The target is bacterial precorrin-2 dehydrogenase.

Target sequence: MTLLPISINVSGRLVTIVGGGGVARRKCLSLLEAGARVTVVAPRLDERLMKLADEGAICLAQRPYADGDLAGSVLAYAATDDPAVNRAVAEEAHNRGIPVDVTDDPERGSFTSPAVLRRGDLVIAVSTGGGAPGFAARVRDDIAEIIGQEYAETLLILGAIREKLLTASKNAAYNKHILHDLSAAPLPEMVRSRNFEELDRTLARIAGPDFTLENLGFGRKDSP

Starting binder sequence: GGDDVDNPTPADLTQFVQTLLRKAQKDKGFFKRNRKAILAKFMKYYEQAKEDGDKKMAAKMKKLMDAVNKNSTQAFIDGLKAALKKAAEES

Here is the predicted structure of the unmutated complex.
């Protein structure tokens, strides 16, 4: 199966998870982190899901799934240990045109959950098309050994530079050229080694003398 | 573990908490708008710490989650400050 990789904005949008176990909990946490409005439907629930509902973080329907439960959802998850329930959820999702992840049978769904590595706003998703999820996770873990948290810090710096460039200059071609050259520079290596003097020199050389960590709002002691 | 890996070091967590503190102090609505996402992230770190057997990190995450659950911007700020003070004492 060939899947199209996309990034979807679910902030403020309703997502329904059918299932109350550990798989449902992990999906729920990821969706909340992305800002979704999450409803969980299950007759029995993981203790942590119950705490989230008690604290008002999610909406909870503590009962079996019933047809109609997906109404208004932009995404759905069939994450139960009962294949018959998962099939029924997939059928409702299909009938409504709602993308659905069916955890025990990806062929019945319309999207899958990849292995994900996060470094701040940097997101790397590894998918094998559903054929080898354990291998996808291993590849993600291998990447994590190379792409460390210095990439999160580098993105903060690049974002600050972009903001300053837009305020200082309306020349889109010039700004694009600067951002391209900064992206090609070994900024993550400089952050990793805490070589902030060389980082400042590189920023100033490419973007101009006003582009230093201090002028961008970063202190040497507080990291970039 | 799980499907979504971040794997923060203690230093990474300290920086993240510092970032949250700055945002909450500069924007009085920041905590309320982001409460659910912050709780979810702290819970993910708590679960990872428990899975790894890291009792110290798990206890730290539990206190941060408790601060979020008081559902008060000031209680959140106070909880973040307490976590940073304890991290400084332990390093």
């Amino acid at each position: 199966m060939t899947l199209l990789p996309i990034s979807i904005n679910v902030s403020g949008r309703l997502v329904t998870i059918v299932g109350g176990g550990g798989v449902a909990r992990r999906k729920c946490l990821s969706l909340l982190e992305a800002g979704a409005r999450v409803t969980v439907v299950a007759p029995r629930l993981d203790e942590r899901l119950m705490k989230l509902a008690d604290e008002g973080a999610i909406c909870l329907a503590q009962r079996p799934y019933a047809d109609g439960d997906l109404a208004g959802s932009v995404l759905a998850y069939a994450a139960t240990d009962d294949p018959a329930v998962n099939r029924a959820v997939a059928e409702e999702a299909h009938n409504r045109g709602i993308p659905v992840d069916v955890t025990d049978d990806p062929e019945r769904g319309s999207f899958t959950s990849p292995a994900v590595l996060r470094r701040g706003d940097l997101v790397i998703a590894v998918s094998t098309g559903g054929g080898a999820p354990g291998f996808a996770a291993r590849v993600r873990d291998d990447i994590a050994e190379i792409i460390g948290q210095e990439y999160a810090e580098t993105l903060l710096i690049l974002g600050a530079i972009r903001e300053k460039l837009l305020t200082a200059s309306k020349n889109a071609a010039y700004n694009k050229h600067i951002l391209h050259d900064l992206s090609a520079a070994p900024l993550p290596e400089m952050v990793r080694s805490r070589n902030f003097e060389e980082l400042d020199r590189t920023l100033a050389r490419i973007a101009g003398p006003d582009f230093t960590l201090e002028n961008l709002g970063f202190g040497r002691k507080d990291s970039p | 573990g799980g499907d979504d890996v971040d794997n923060p070091t203690p230093a990474d967590l300290t920086q993240f908490v510092q970032t949250l503190l700055r945002k909450a102090q500069k924007d009085k609505g920041f905590f309320k708008r982001n409460r659910k996402a912050i709780l979810a992230k702290f819970m993910k770190y708590y679960e990872q710490a428990k899975e790894d057997g890291d009792k110290k990190m798990a206890a730290k995450m539990k206190k941060l989650m408790d601060a979020v659950n008081k559902n008060s911007t000031q209680a959140f700020i106070d909880g973040l400050k307490a976590a940073l003070k304890k991290a400084a004492e332990e390093s």

All structures and outcomes here are computed predictions, untested by experiment.

## L39M

Would the L39M variant hurt the binder's grip on the target?

Prediction: Yes, it would weaken binding relative to the starting design. L39, in binder helix 2, rests against target L52. The variant with the more flexible methionine cannot be placed reliably, so its contacts offer no explanation.

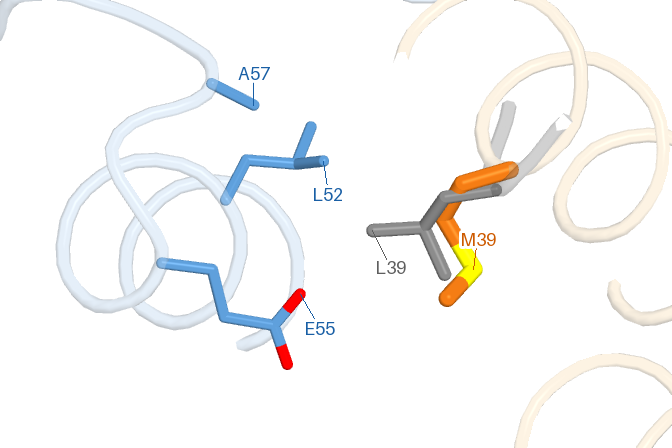
L39M near target L52, E55 and A57, with the old side chain gray, the new one orange and target residues blue. These views use one predicted model apiece and draw its polar contacts as dashes; the description keeps to bonds found in a majority of the models.

## D12A and K44T

D12A with K44T: keep or toss, binding-wise?

Prediction: Toss; binding worsens. Binder D12, in helix 1, touches target Q149, while K44, in helix 2, lies against target L29 and forms a salt bridge with E33. Shorter side chains may forfeit these contacts, but the variant's placement is uncertain and neither mutation is tested alone.

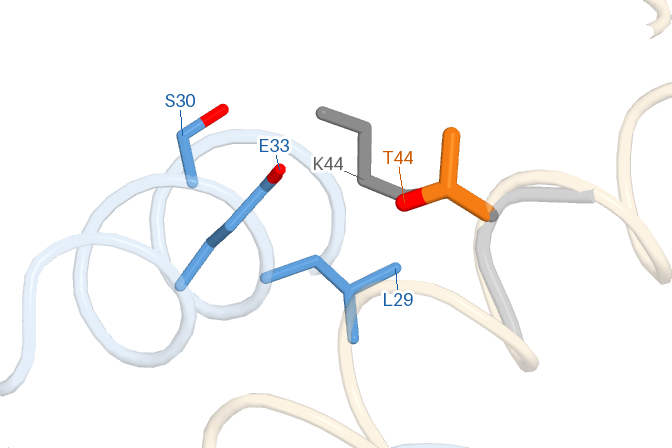
K44T near target L29, S30 and E33, with the variant laid onto the earlier pose.

## M43T

What does the M43T variant mean for binding?

Prediction: Reduced binding. M43, in binder helix 2, contacts target L29 and L52. Short, polar threonine probably suits these leucines less well, though there is no dependable structure to confirm it.

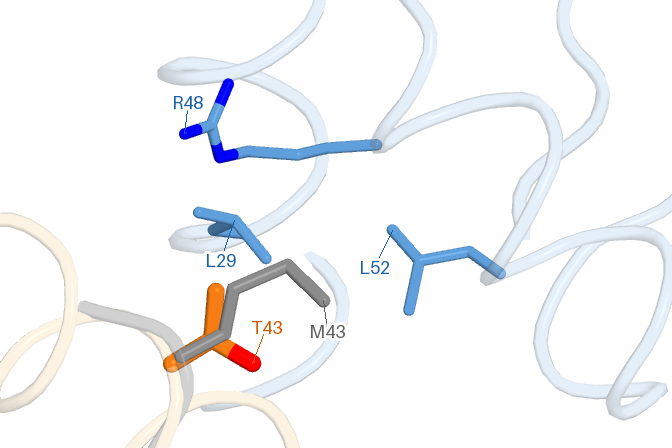
M43T near target L29, R48 and L52, with the variant laid onto the earlier pose.

## Q15M and K36H

Would Q15M with K36H loosen the binder's hold?

Prediction: No, it would greatly improve it, making this variant the current lead. In binder helix 1, Q15 touches target E153, whereas M15 also reaches hydrophobic I157 and F218. In helix 2, H36 keeps the lysine's contact with target A57 but loses its hydrogen bond to the G56 backbone. Methionine's nonpolar contacts are a plausible source of the gain, though the two effects cannot be separated.

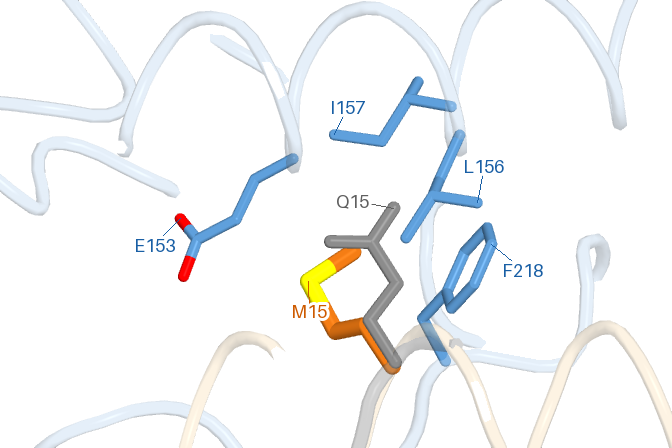
Q15M among target E153, L156, I157 and F218, with the old binder laid onto the new pose.

## D12S

D12S: keep or toss?

Prediction: Keep; binding improves greatly, and this becomes the current lead. Binder D12 sits against target Q149 and E153, bringing two negative charges together. Serine retains both contacts and hydrogen-bonds to Q149, so it probably helps by replacing repulsion with a small polar partner.

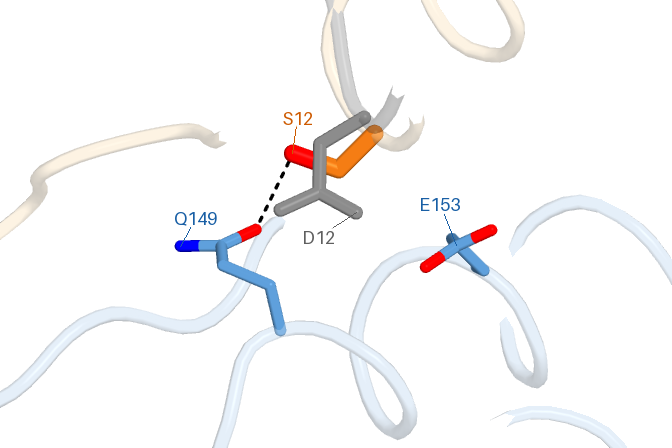
D12S beside target Q149 and E153.

## E47K

What is the binding consequence of E47K?

Prediction: Sharply reduced binding. E47, in binder helix 2, forms salt bridges with target R25 and R48, while lysine finds no lasting contact. Reversing the charge removes those bridges and probably adds repulsion from the arginines.

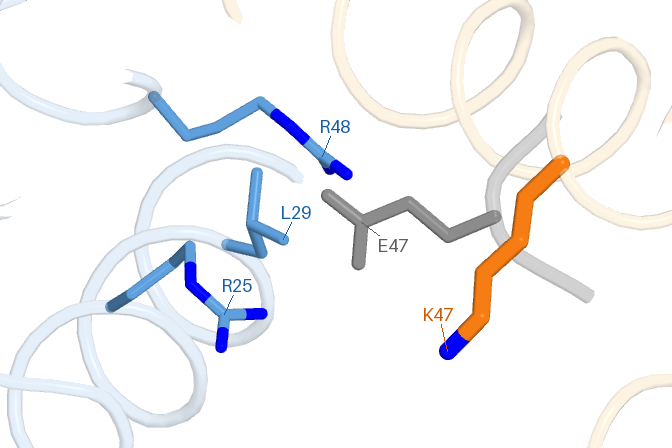
E47K near target R25, L29 and R48.

## Q18N and H36R

Would Q18N with H36R hurt the binder's grip?

Prediction: Yes, it would weaken binding. Q18, in binder helix 1, leans on target F218; the shorter asparagine only grazes G217 and D222. Binder R36 keeps the contact with target A57 and adds a hydrogen bond to the G56 backbone. Losing F218 may outweigh that bond, but either mutation could be responsible.

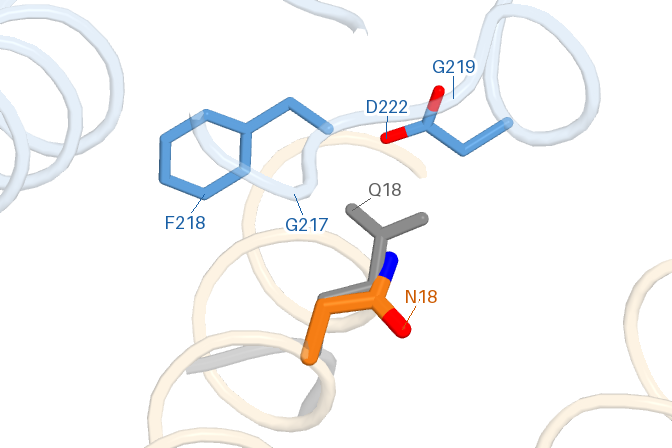
Q18N near target G217, F218, G219 and D222.

## R22Y

R22Y: keep or toss, as far as binding goes?

Prediction: Toss; binding worsens. R22, in binder helix 1, touches target A160 and forms a salt bridge with E163. Tyrosine instead meets target L156 and F218, which apparently does not make up for the lost charge pair.

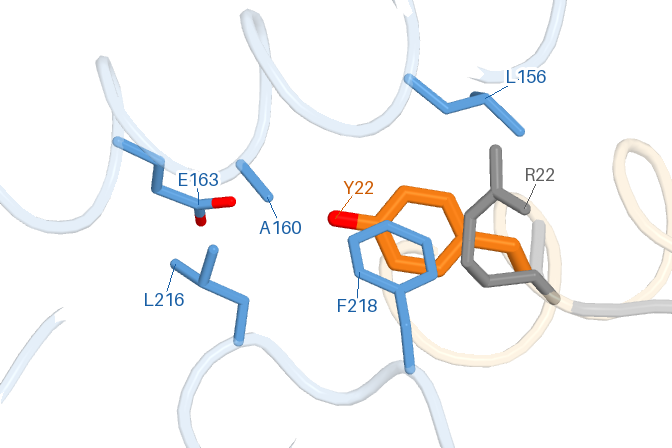
R22Y among target L156, A160, E163 and F218, with the old binder laid onto the new pose.

## S12N and R22H

How do S12N and R22H together affect binding?

Prediction: Greatly reduced binding. Binder N12 still touches target Q149 but lacks serine's hydrogen bond to it and its contact with E153. Binder H22 gives up target A160 and the E163 salt bridge without finding a stable replacement. Both losses may contribute, in unknown shares.

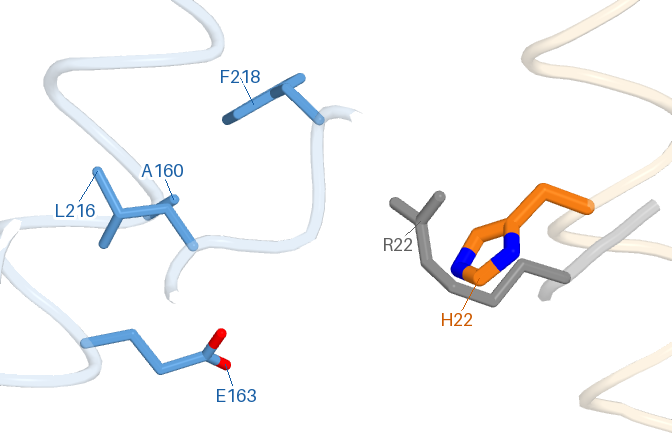
R22H near target A160, E163, L216 and F218.

## M15R and R35K

Would M15R with R35K weaken the hold on the target?

Prediction: Yes, binding would suffer. Binder R15 gains a salt bridge with target E153 and contact with F196, but leaves I157 and approaches positively charged R194. In binder helix 2, K35 loses the arginine's salt bridge and hydrogen bond to target E55. Either change could account for the decline.

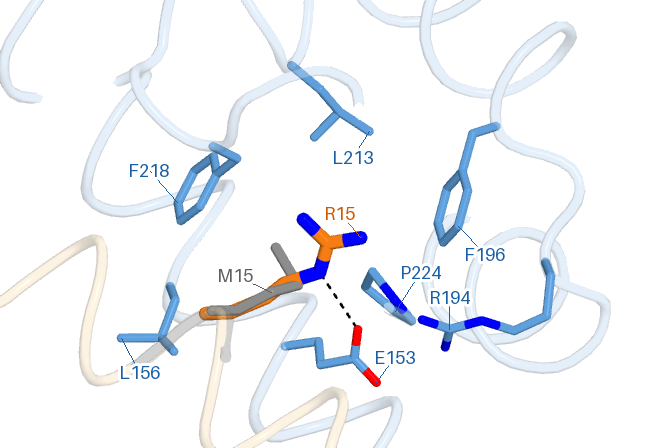
M15R among target E153, L156, R194, F196 and F218.

## A11Y

A11Y: keep or toss, binding-wise?

Prediction: Either. Binding is about the same, and the current lead retains alanine. A11, in binder helix 1, touches target P224, while tyrosine reaches E153, R194 and F196. The contacts do not explain why this broader reach brings no clear gain.

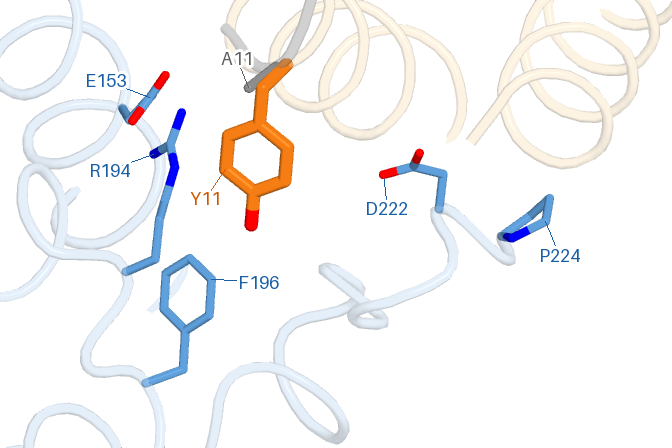
A11Y near target E153, R194, F196 and P224.

## S91Q

What does S91Q do to binding?

Prediction: Essentially unaltered binding, so serine stays. S91, at the binder's C-terminal tip, only brushes target K221, and glutamine skims K221, S223 and P224. Such glancing contacts probably contribute little.

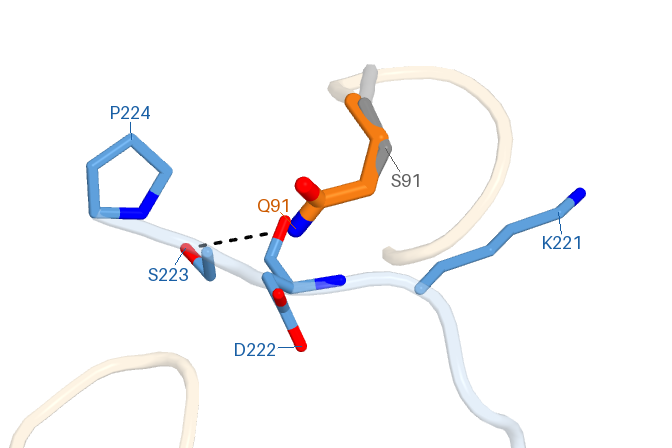
S91Q near target K221, D222, S223 and P224.

## D4E

Would the D4E variant hurt the binder's grip?

Prediction: No, it would improve it, and the variant becomes the current lead. In the binder's N-terminal loop, both acids hydrogen-bond to target S30, touch V116 and form a salt bridge with R118. Glutamate also comes near negatively charged target E33, so the contacts do not explain the gain. Its extra length may allow better geometry.

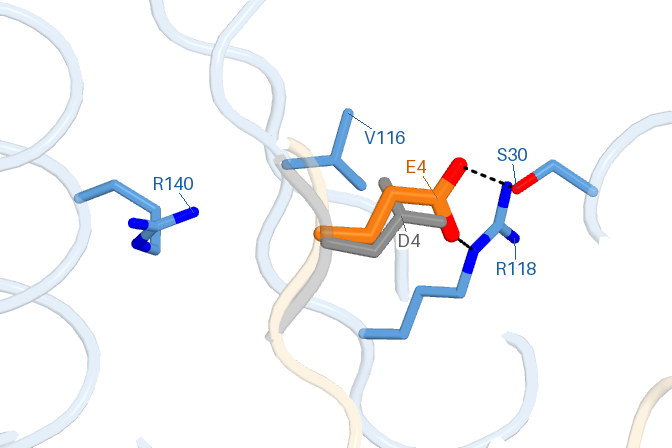
D4E near target S30, V116, R118 and R140.

## Y46E and N69S

Y46E with N69S: keep or toss?

Prediction: Keep; binding improves, and both mutations join the current lead. In binder helix 2, Y46 has no persistent partner, whereas E46 forms a salt bridge with target R48. In helix 3, S69 hydrogen-bonds to target E55, which N69 simply touches in the preceding lead. Either new interaction could help.

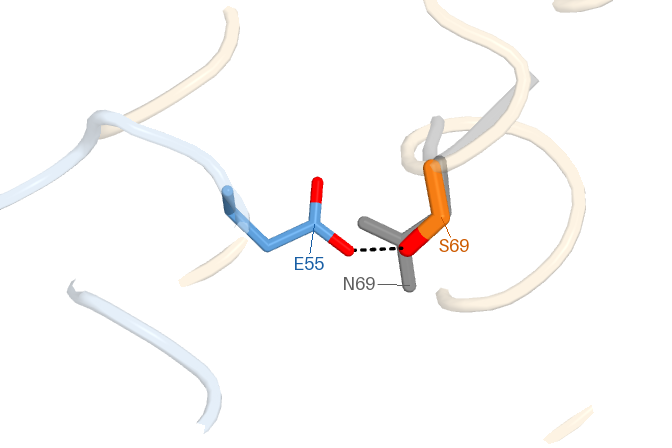
N69S beside target E55.

## S69R

What is the binding consequence of S69R?

Prediction: Roughly unaltered binding, so serine stays. Binder R69 trades the hydrogen bond to target E55 for a salt bridge, but lies against positively charged K51. Meanwhile, binder R35 loses its bonds to target E55, so gains and losses may cancel.

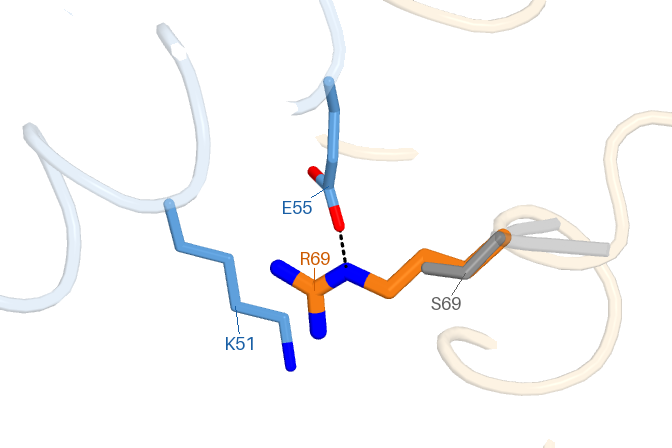
S69R beside target K51 and E55.

## The resulting design

Which design comes out best?

The variant combining D4E, D12S, Q15M, K36H, Y46E and N69S is predicted to bind far better than the start, with a confidently modelled interface.

Final sequence: GGDEVDNPTPASLTMFVQTLLRKAQKDKGFFKRNRHAILAKFMKYEEQAKEDGDKKMAAKMKKLMDAVSKNSTQAFIDGLKAALKKAAEES

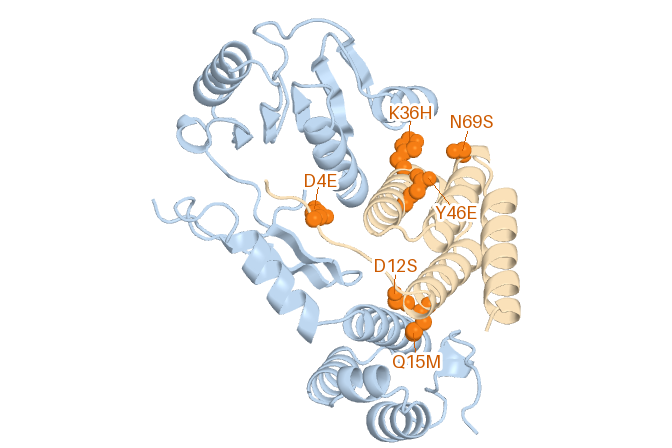
The whole final complex, with the target pale blue, the binder pale orange and side chains that differ from the start as orange spheres.

## What does this target want from a binder?

On binder helix 1, the predictions favor a small, neutral hydrogen-bonding residue at 12 for target Q149 and arginine at 22 for target E163. Paired mutations also point to methionine at 15 for target I157 and F218, and glutamine at 18 for F218.

On helix 2, they favor keeping hydrophobic L39 and M43, and especially an acid at 47 facing target R25 and R48. Less direct support goes to binder E46 for target R48, K44 for target E33, and R35 and helix 3's S69 for target E55. In the N-terminal loop, glutamate is preferred at 4, next to binder V5, which pairs its backbone with target V116 and R118.

The predictions argue against aspartate at binder position 12, lysine at 47, threonine at 43 and aromatic replacements for R22. The larger side chains tried at 11 and 91, and arginine at 69, offer no clear predicted benefit.